# Reading a Nanobody Interface on an Archaeal Response Regulator

The target is a response regulator from Archaea.

Target sequence: MKKIVMVVDDDGEVRKTLVDVLSSFFEVIEASSGEAAVKLFCKHTPHVILMDIAMPGMSGIEATRKIKEKHPRAKVIGLSAYHDTRGQEMLKAGAREVLPKPASLAVLLERIRWHLEHNNNNKRD

Starting nanobody, numbered straight along the chain: EVQLQASGGGLVQAGGSLRLSCAASGSFNFILSMAWYRQSPGKERELVAKSGLEGNDYADSVKGRFTISNDAAKNTVDLQMNSLKPEDTAVYYCNAGLLARVDGRSLREDVWGQGTQVTVSS

Predicted complex (target, then binder):
């Protein structure tokens, strides 16, 4: 059975690009808002979540905090826009890692695979 | 607006080596692919090497002599050119397929760098 990755981004073209690339490797579910991500997590319990930080309404930080409150082992990778300085808040909300945009899709795939295979938090030293 | 900056060209004797580098900068979400093309006077621009998620592709004329490599942290692609021949003389261009941000929207774009001259003397 393929692992389940959830992609959360309000930008439809970003979501479509990630779904297109990742569906060759994983079962992919998508959410276009933080509110939708929280609801879909409760229903599907994805193995890894790619969570955009900057979204209208519920931010990725708030969504991560809500998910981690109910599911402390949830594996969230934050995606930070080039000019967004909220990466530390995302880590404090419980994300295991924050990757910048722009990022190579190859790097993103490598990090998803790493988190799927390791149950310990990825701490940056 | 996305920019590609190529460097590393020059003059070298046949059998020598050069390393080309290309760096992407600007407003984009993802790099989908990076490639090197070349163009000799009077000829069409041709693919030399391409790096993507499905691995690397090379023109038959350069296989075993050229190696493309990525540094994803720096958004760069390099072309190591060994055993250079006079036939490799050309202007080399880097190319990237990107998911760019334009006016607050994401668009797939194909971006080209300025050429860098490689001249191989016999």
């Amino acid at each position: 059975m393929k692992k389940i990755v959830m992609v959360v981004d309000d930008d439809g073209e970003v979501r479509k690009t990630l779904v297109d690339v990742l569906s060759s490797f994983f079962e992919v579910i998508e959410a276009s808002s933080g509110e939708a991500a929280v609801k879909l997590f409760c229903k599907h319990t994805p193995h890894v979540i790619l969570m955009d930080i900057a979204m209208p309404g519920m931010s990725g930080i708030e969504a991560t905090r809500k998910i981690k409150e109910k599911h402390p082992r949830a594996k969230v990778i934050g995606l930070s826009a080039y000019h967004d300085t909220r990466g530390q808040e995302m880590l404090k909300a419980g994300a295991r890692e924050v990757l910048p945009k722009p990022a190579s899709l190859a790097v993103l795939l490598e990090r998803i695979r790493w988190h799927l295979e390791h149950n310990n938090n990825n701490k940056r030293d | 607006e996305v920019q590609l900056q190529a460097s590393g060209g020059g003059l070298v004797q046949a059998g020598g080596s050069l390393r080309l580098s290309c760096a992407a900068s600007g407003s984009f979400n993802f790099i989908l692919s990076m490639a090197w093309y070349r163009q000799s006077p009077g000829k069409e621009r041709e693919l030399v090497a391409k790096s993507g998620l499905e691995g690397n592709d090379y023109a038959d004329s350069v296989k075993g002599r050229f190696t493309i490599s990525n540094d994803a942290a720096k958004n760069t692609v390099d072309l190591q050119m060994n055993s250079l021949k006079p036939e490799d003389t050309a202007v080399y261009y880097c190319n990237a397929g990107l998911l760019a941000r334009v006016d607050g929207r994401s668009l797939r774009e194909d971006v080209w760098g300025q050429g860098t001259q490689v001249t191989v003397s016999s």

No binder described here has been made or tested; the structures and the effects on binding are all computed.

## Step 1: F28W

The starting design is the first reference. Its F28 sits in CDR1, where the ring rests against the target's P102. The replacement, F28W, keeps an aromatic side chain but makes it larger.

Introducing F28W into the binder is predicted to lower its affinity for the target, so the reference stays as it is. The model finds no placement for W28 that it can trust. A likely reason is size: the bulkier ring system may not fit where phenylalanine did.

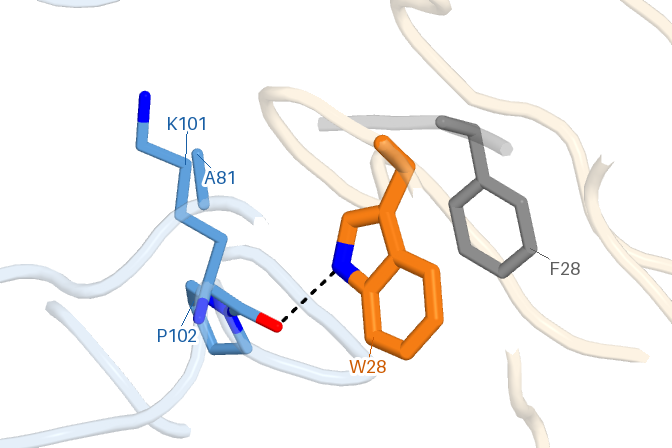
F28W in close-up, with the old side chain in gray, the new one in orange and the target's A81, K101 and P102 in blue. Here and below, any dashes link polar atoms that lie close in one sampled model; only those that persist from model to model count as bonds in the text.

## Step 2: F28H, L32F, L99F and R101Y

Four replacements arrive together. In CDR1, F28 touches the target's P102 and L32 touches its L105. In CDR3, L99 lies against the target's E13, V14 and T17, while the binder's R101 sits close to the target's K101, two positive charges side by side.

QC pass | mut F28H, L32F, L99F, R101Y | predicted affinity flag: DOWN. The reference is unchanged. None of the four new side chains settles into a reliable position. R101Y removes the like-charge pair, yet any benefit does not show in the total. The bundle cannot say which replacement does the harm, though polar H28 is probably a poorer partner for P102 than phenylalanine.

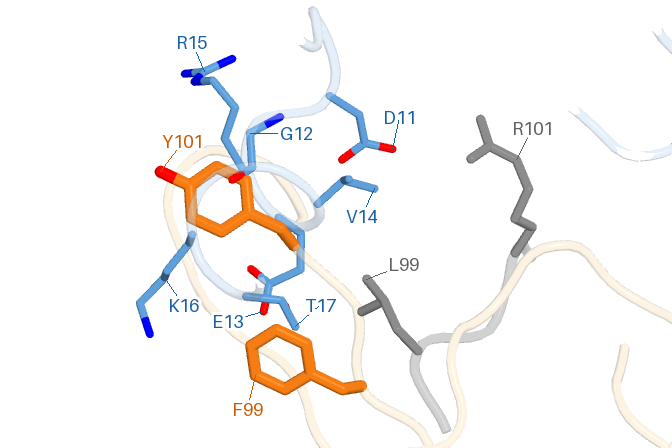
L99F and R101Y, with the variant laid onto the earlier design's pose, near the target's D11, G12, E13, V14, R15, K16 and T17.

## Step 3: F28V

Position 28 returns alone. The reference still has F28 against the target's P102, and F28V swaps the ring for a small, branched hydrophobic side chain.

From what the model says, F28V likely enhances binding. It becomes part of the reference. V28 still touches P102. Nearby, the binder's N29 gains a hydrogen bond to the target's K101 and F30 reaches A103, while framework residue A72 loses its contact with V107. One inference is that the smaller side chain keeps the hydrophobic contact and leaves its neighbors more room.

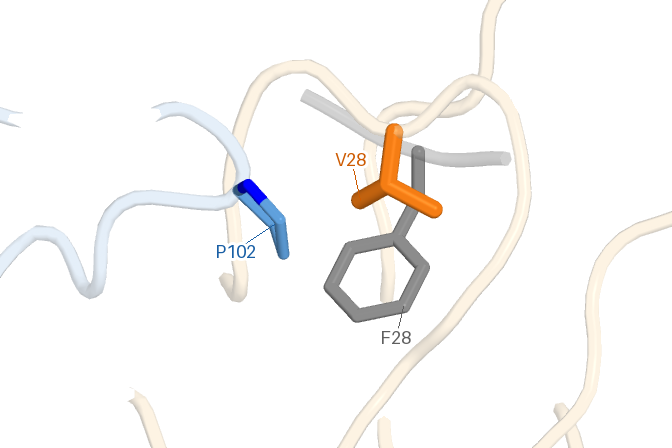
F28V in close-up, with the target's P102.

## Step 4: F30Y

F30, also in CDR1, lies among the target's V14, L18, A103 and L105. F30Y keeps the ring and adds a hydroxyl group.

Introducing F30Y into the binder is predicted to raise its affinity for the target, and Y30 joins the reference. The new side chain keeps all four contacts and adds L79 and K101. The likely reason is that tyrosine preserves the aromatic surface for the hydrophobic residues while its polar end suits the neighborhood of a lysine.

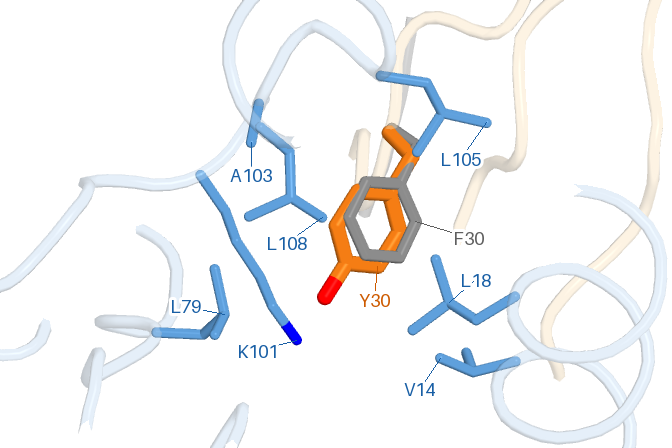
F30Y in close-up, with the target's V14, L18, L79, K101, A103, L105 and L108.

## Step 5: L32V

L32 closes this stretch of CDR1 and now touches the target's T17 and L105. L32V keeps the hydrophobic character but shortens the side chain.

QC pass | mut L32V | predicted affinity flag: DOWN, and by a wide margin. The reference keeps L32. The model offers no dependable position for V32. Valine is probably too short to fill the space leucine occupies against T17 and L105.

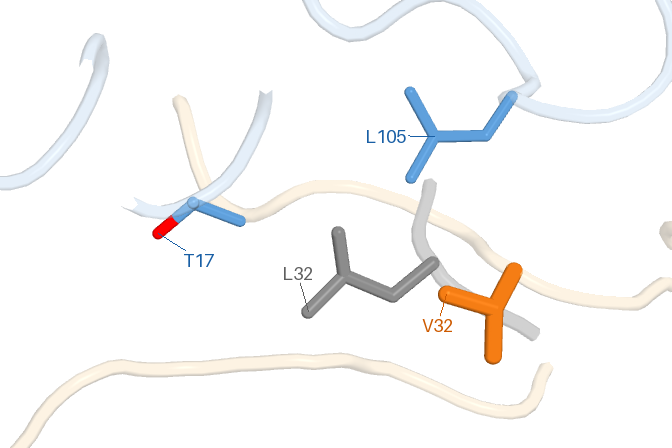
L32V in close-up, with the target's T17 and L105.

## Step 6: G26V and G104K

Two glycines change at once. G26, in CDR1, only grazes the target's Y82. G104, in CDR3, has no lasting contact with the target.

From what the model says, G26V and G104K together likely diminish binding, and strongly. Neither is carried forward, and neither new side chain is placed with confidence. The lost contacts are too slight to explain so large a drop. Glycine is the most flexible residue, so replacing it may disturb the loops, but the pair does not show which site matters.

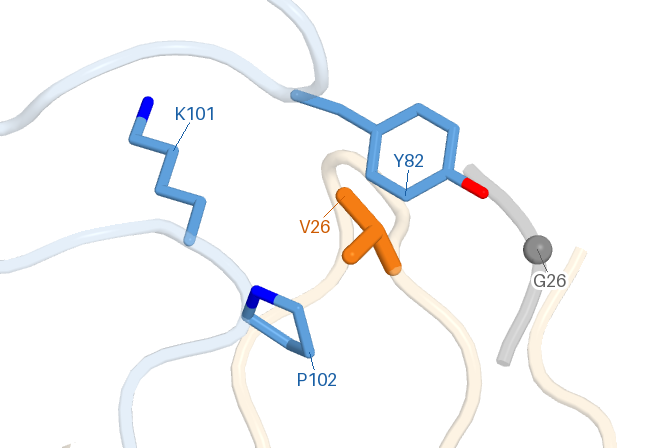
G26V, with the variant laid onto the earlier design's pose, near the target's Y82, K101 and P102.

## Step 7: G26K, V28P, Y30M and L99I

Three of these replacements fall in CDR1. G26 grazes the target's Y82, V28 rests on P102, and Y30 covers V14, L18, L79, K101, A103 and L105. The fourth is in CDR3, where L99 touches V14 and T17.

Introducing G26K, V28P, Y30M and L99I into the binder is predicted to lower its affinity for the target by a large amount. The reference stands. All four new residues lack a trustworthy placement. Y30M gives up an aromatic ring with many contacts, which may contribute, but the blame cannot be divided among four changes.

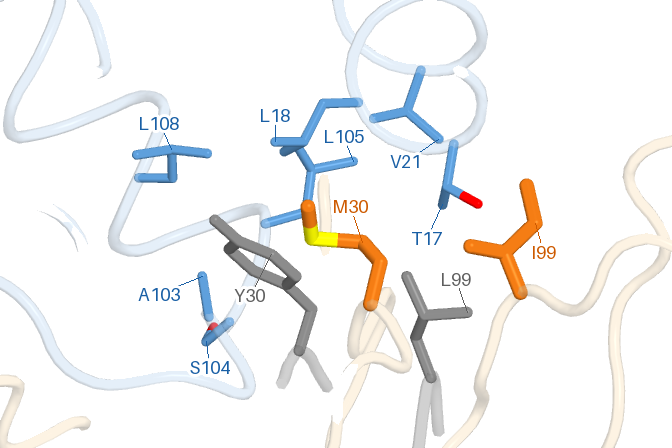
Y30M and L99I in close-up, with the target's T17, L18, V21, A103, S104, L105 and L108.

## Step 8: N29L and G55K

N29, in CDR1, hydrogen-bonds to the target's K101, packs against it, and shares a backbone-to-backbone hydrogen bond with A103. G55, in CDR2, has no steady contact with the target.

QC pass | mut N29L, G55K | predicted affinity flag: UP. Both replacements enter the reference. L29 keeps the backbone bond to A103 but loses both interactions with K101. K55 still touches nothing steadily, and the binder's L53 gains contact with V21. These contacts do not clearly explain the gain, and the two replacements are not separated.

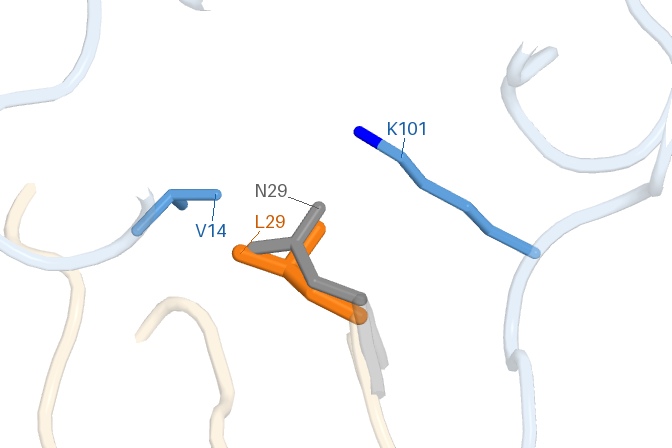
N29L in close-up, with the target's V14 and K101.

## Step 9: L29F, L32V, G52R and R108L

L29 holds its backbone bond to the target's A103, L32 touches T17 and L105, and G52, in CDR2, brushes A106. R108, in CDR3, does the most: it forms salt bridges with the target's E13 and D20, and hydrogen-bonds to and packs on T17, though it also lies near the like-charged K16.

From what the model says, this set likely diminishes binding by a large amount, and the reference is kept. No new side chain is confidently positioned. R108L removes the positive charge that faces two acids, a plausible cost. L32V, however, is also predicted to do great harm on its own in an earlier background, so the fault stays shared.

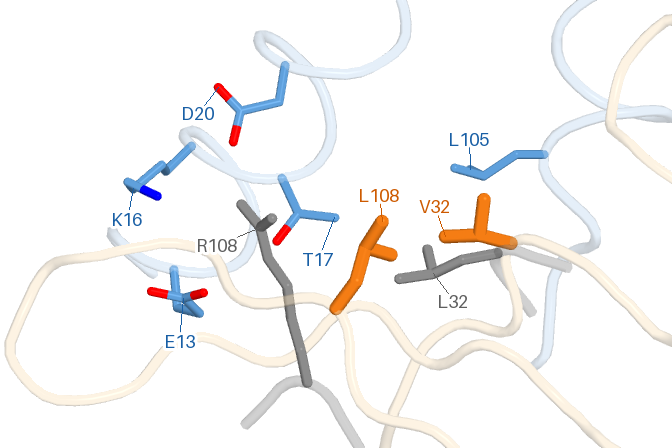
R108L and L32V, with the variant laid onto the earlier design's pose, near the target's E13, K16, T17, D20 and L105.

## Step 10: L29K

Here position 29 changes alone. L29 contributes its backbone hydrogen bond with the target's A103, and the target's K101 is close by. L29K introduces a positive charge.

Introducing L29K into the binder is predicted to lower its affinity for the target severely, so L29 remains. K29 has no reliable placement. The likely reason is charge: a lysine here would sit near the target's own lysine, K101.

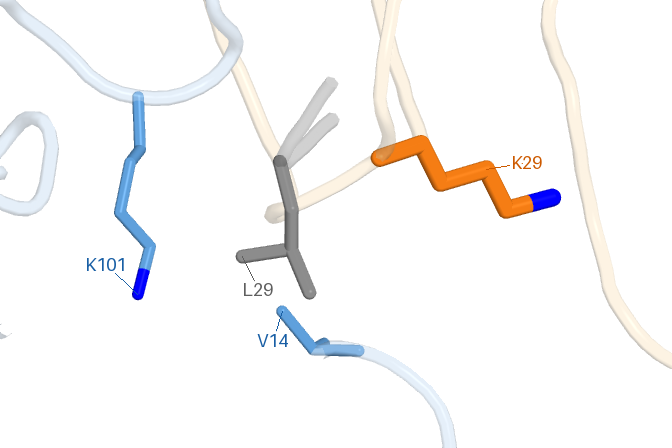
L29K in close-up, with the target's V14 and K101.

## Step 11: L29Y, L53F, L99W and S106K

L29 bonds to the target's A103 through the backbone. L53, in CDR2, packs among V21, F25, L105 and A106. In CDR3, L99 touches V14 and T17, and S106 hydrogen-bonds to D11 while resting on E13.

QC pass | mut L29Y, L53F, L99W, S106K | predicted affinity flag: DOWN, again by a wide margin. The reference does not move. The model cannot place any of the four with assurance. All four new side chains are larger than the old ones, so crowding is a fair suspicion, but no single replacement can be singled out.

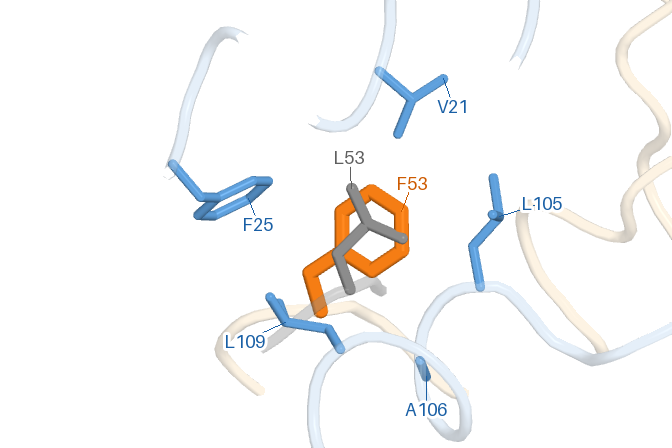
L53F in close-up, with the target's V21, F25, L105, A106 and L109.

## Step 12: V28F and G97Q

V28 touches the target's P102. G97, in CDR3, makes no steady contact. V28F brings back the ring of the starting design, and G97Q adds a polar side chain.

From what the model says, V28F and G97Q together likely have no real effect on binding. The reference keeps V28 and G97. F28 also rests on P102, Q97 stays clear of the target, and L99 loses its contact with T17. Valine and phenylalanine are both hydrophobic, which probably lets either one serve against P102.

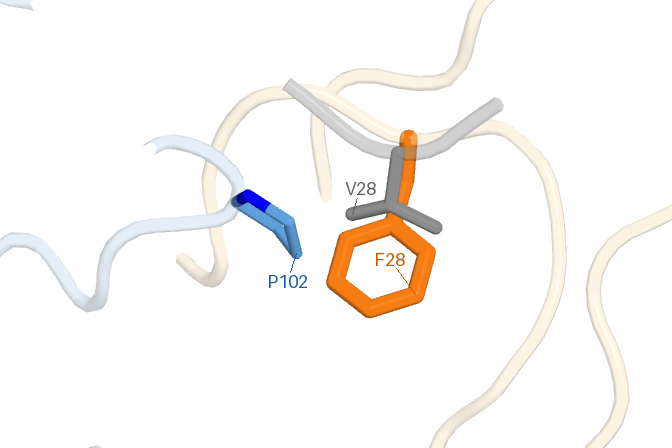
V28F in close-up, with the target's P102.

## Step 13: Y30G

Y30 now touches the target's V14, L18, K101, A103 and L105. Y30G removes the whole side chain.

Introducing Y30G into the binder is predicted to lower its affinity for the target drastically, and Y30 stays. G30 has no dependable position. With no side chain, glycine cannot replace the broad contact that the aromatic ring provides.

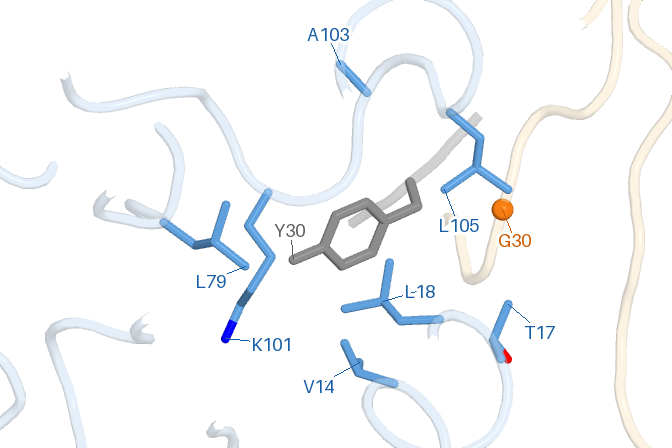
Y30G in close-up, with the target's V14, T17, L18, L79, K101, A103 and L105.

## Step 14: E109A

E109 lies in CDR3 but has no steady contact with the target. E109A trims it to a small, uncharged side chain.

QC pass | mut E109A | predicted affinity flag: FLAT. The reference retains E109. A109 makes no steady contact either, which fits a position that seems to take little direct part in the interface.

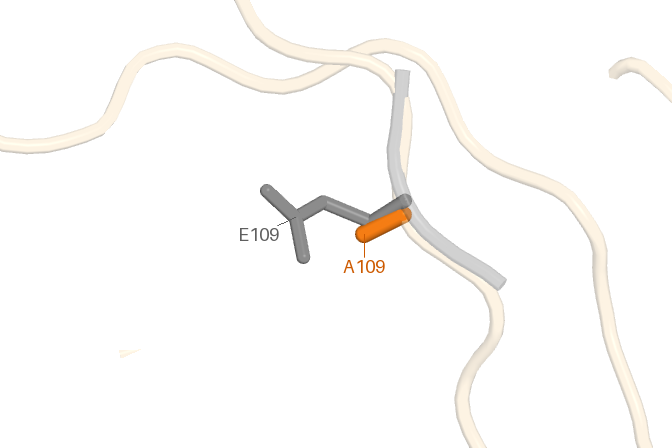
E109A in close-up, with no target residue near enough to be drawn.

## Step 15: E54D and R101W

E54, in CDR2, packs on the target's F25 and forms a salt bridge with R113. R101, in CDR3, now forms a salt bridge with the target's D11.

From what the model says, E54D and R101W together likely diminish binding, and greatly. The reference is unchanged. D54 keeps both of its predecessor's contacts, whereas W101 only skims D11. Suspicion therefore falls on the lost positive charge at 101, although the two replacements are never tried apart.

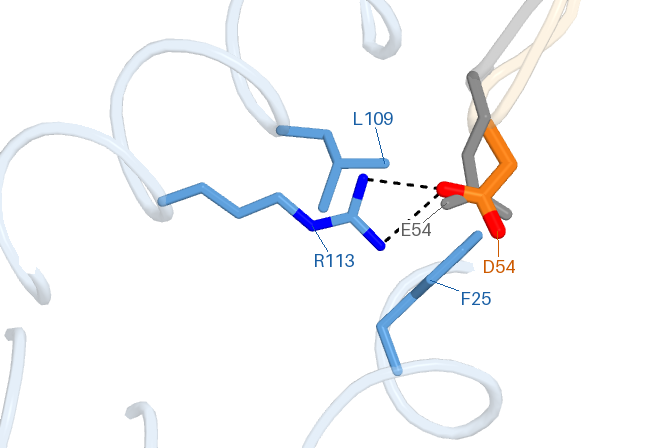
E54D in close-up, with the target's F25, L109 and R113.

## Step 16: V28F, I31V, G97Q and D103G

V28 touches the target's P102. I31, in CDR1, packs on P102 and S104 and shares backbone hydrogen bonds with A103 and L105. G97 and D103, both in CDR3, have no steady contact.

Introducing V28F, I31V, G97Q and D103G into the binder is predicted to raise its affinity for the target, and all four enter the reference. F28 holds P102, and V31 keeps the backbone bonds but loses the packing. Q97 and G103 remain without contacts. L99 gains E13, and R108 moves out of the range of K16, easing a like-charge pair, which may help. V28F and G97Q alone leave this same reference about level, so I31V and D103G, singly or together, seem to matter in this combination.

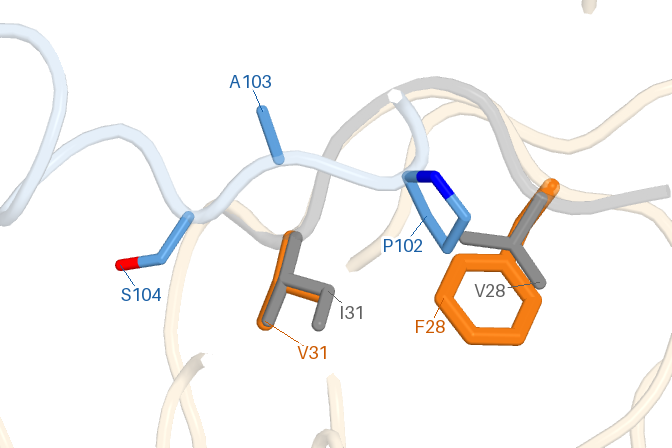
I31V and V28F in close-up, with the target's P102, A103 and S104.

## Step 17: L99Q

L99 rests on the target's E13 and V14. L99Q is similar in length but polar.

QC pass | mut L99Q | predicted affinity flag: DOWN, by a wide margin. L99 stays. Q99 finds no trustworthy placement. A polar side chain is probably a poor match for hydrophobic V14.

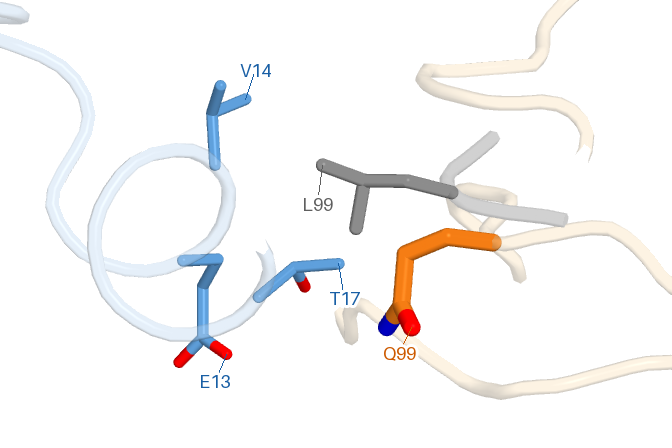
L99Q in close-up, with the target's E13, V14 and T17.

## The final design

The overall best is the reference from step 16, predicted to bind far better than the starting design. It differs from the start by N29L, F30Y, I31V, G55K, G97Q and D103G; position 28 is phenylalanine again.

Final design: EVQLQASGGGLVQAGGSLRLSCAASGSFLYVLSMAWYRQSPGKERELVAKSGLEKNDYADSVKGRFTISNDAAKNTVDLQMNSLKPEDTAVYYCNAQLLARVGGRSLREDVWGQGTQVTVSS

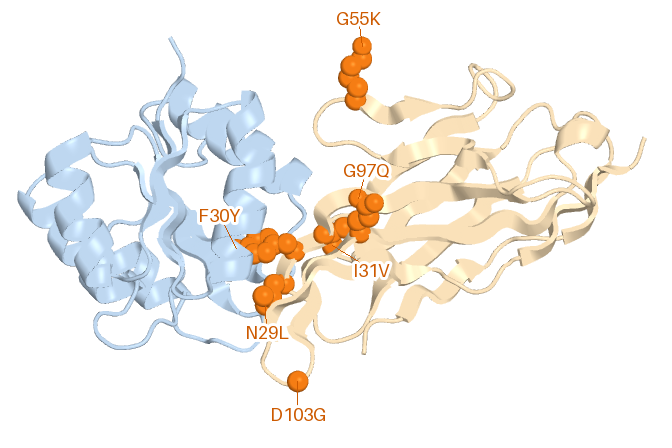
The whole final complex, with the target in pale blue, the binder in pale orange, and the side chains that differ from the start as orange spheres.

## What this target wants from a binder

The predictions favor a hydrophobic CDR1 set against the target's V14, L18, P102 and L105. Position 30 wants a large aromatic side chain, tyrosine above phenylalanine, and glycine there is very costly. Position 32 wants leucine; valine is too little. Position 28 accepts valine or phenylalanine, with the preference depending on the background, while tryptophan does worse. Position 29 does well as leucine, though its gain comes alongside G55K, and lysine is to be avoided near the target's K101. Position 31 works through its backbone, and valine is accepted there.

In CDR2, L53 fills a hydrophobic site around V21, F25, L105 and A106, and the acid at 54 pairs with the target's R113.

In CDR3, position 99 wants leucine, not glutamine. Positive charge at 101 and 108 suits the target's acids, D11 at the first and D20 at the second, and S106 adds a hydrogen bond to D11. The evidence for keeping 53, 101, 106 and 108 comes from contacts and from bundled replacements, so it is weaker. Glycine at 26 also looks safest left alone, with the same caution.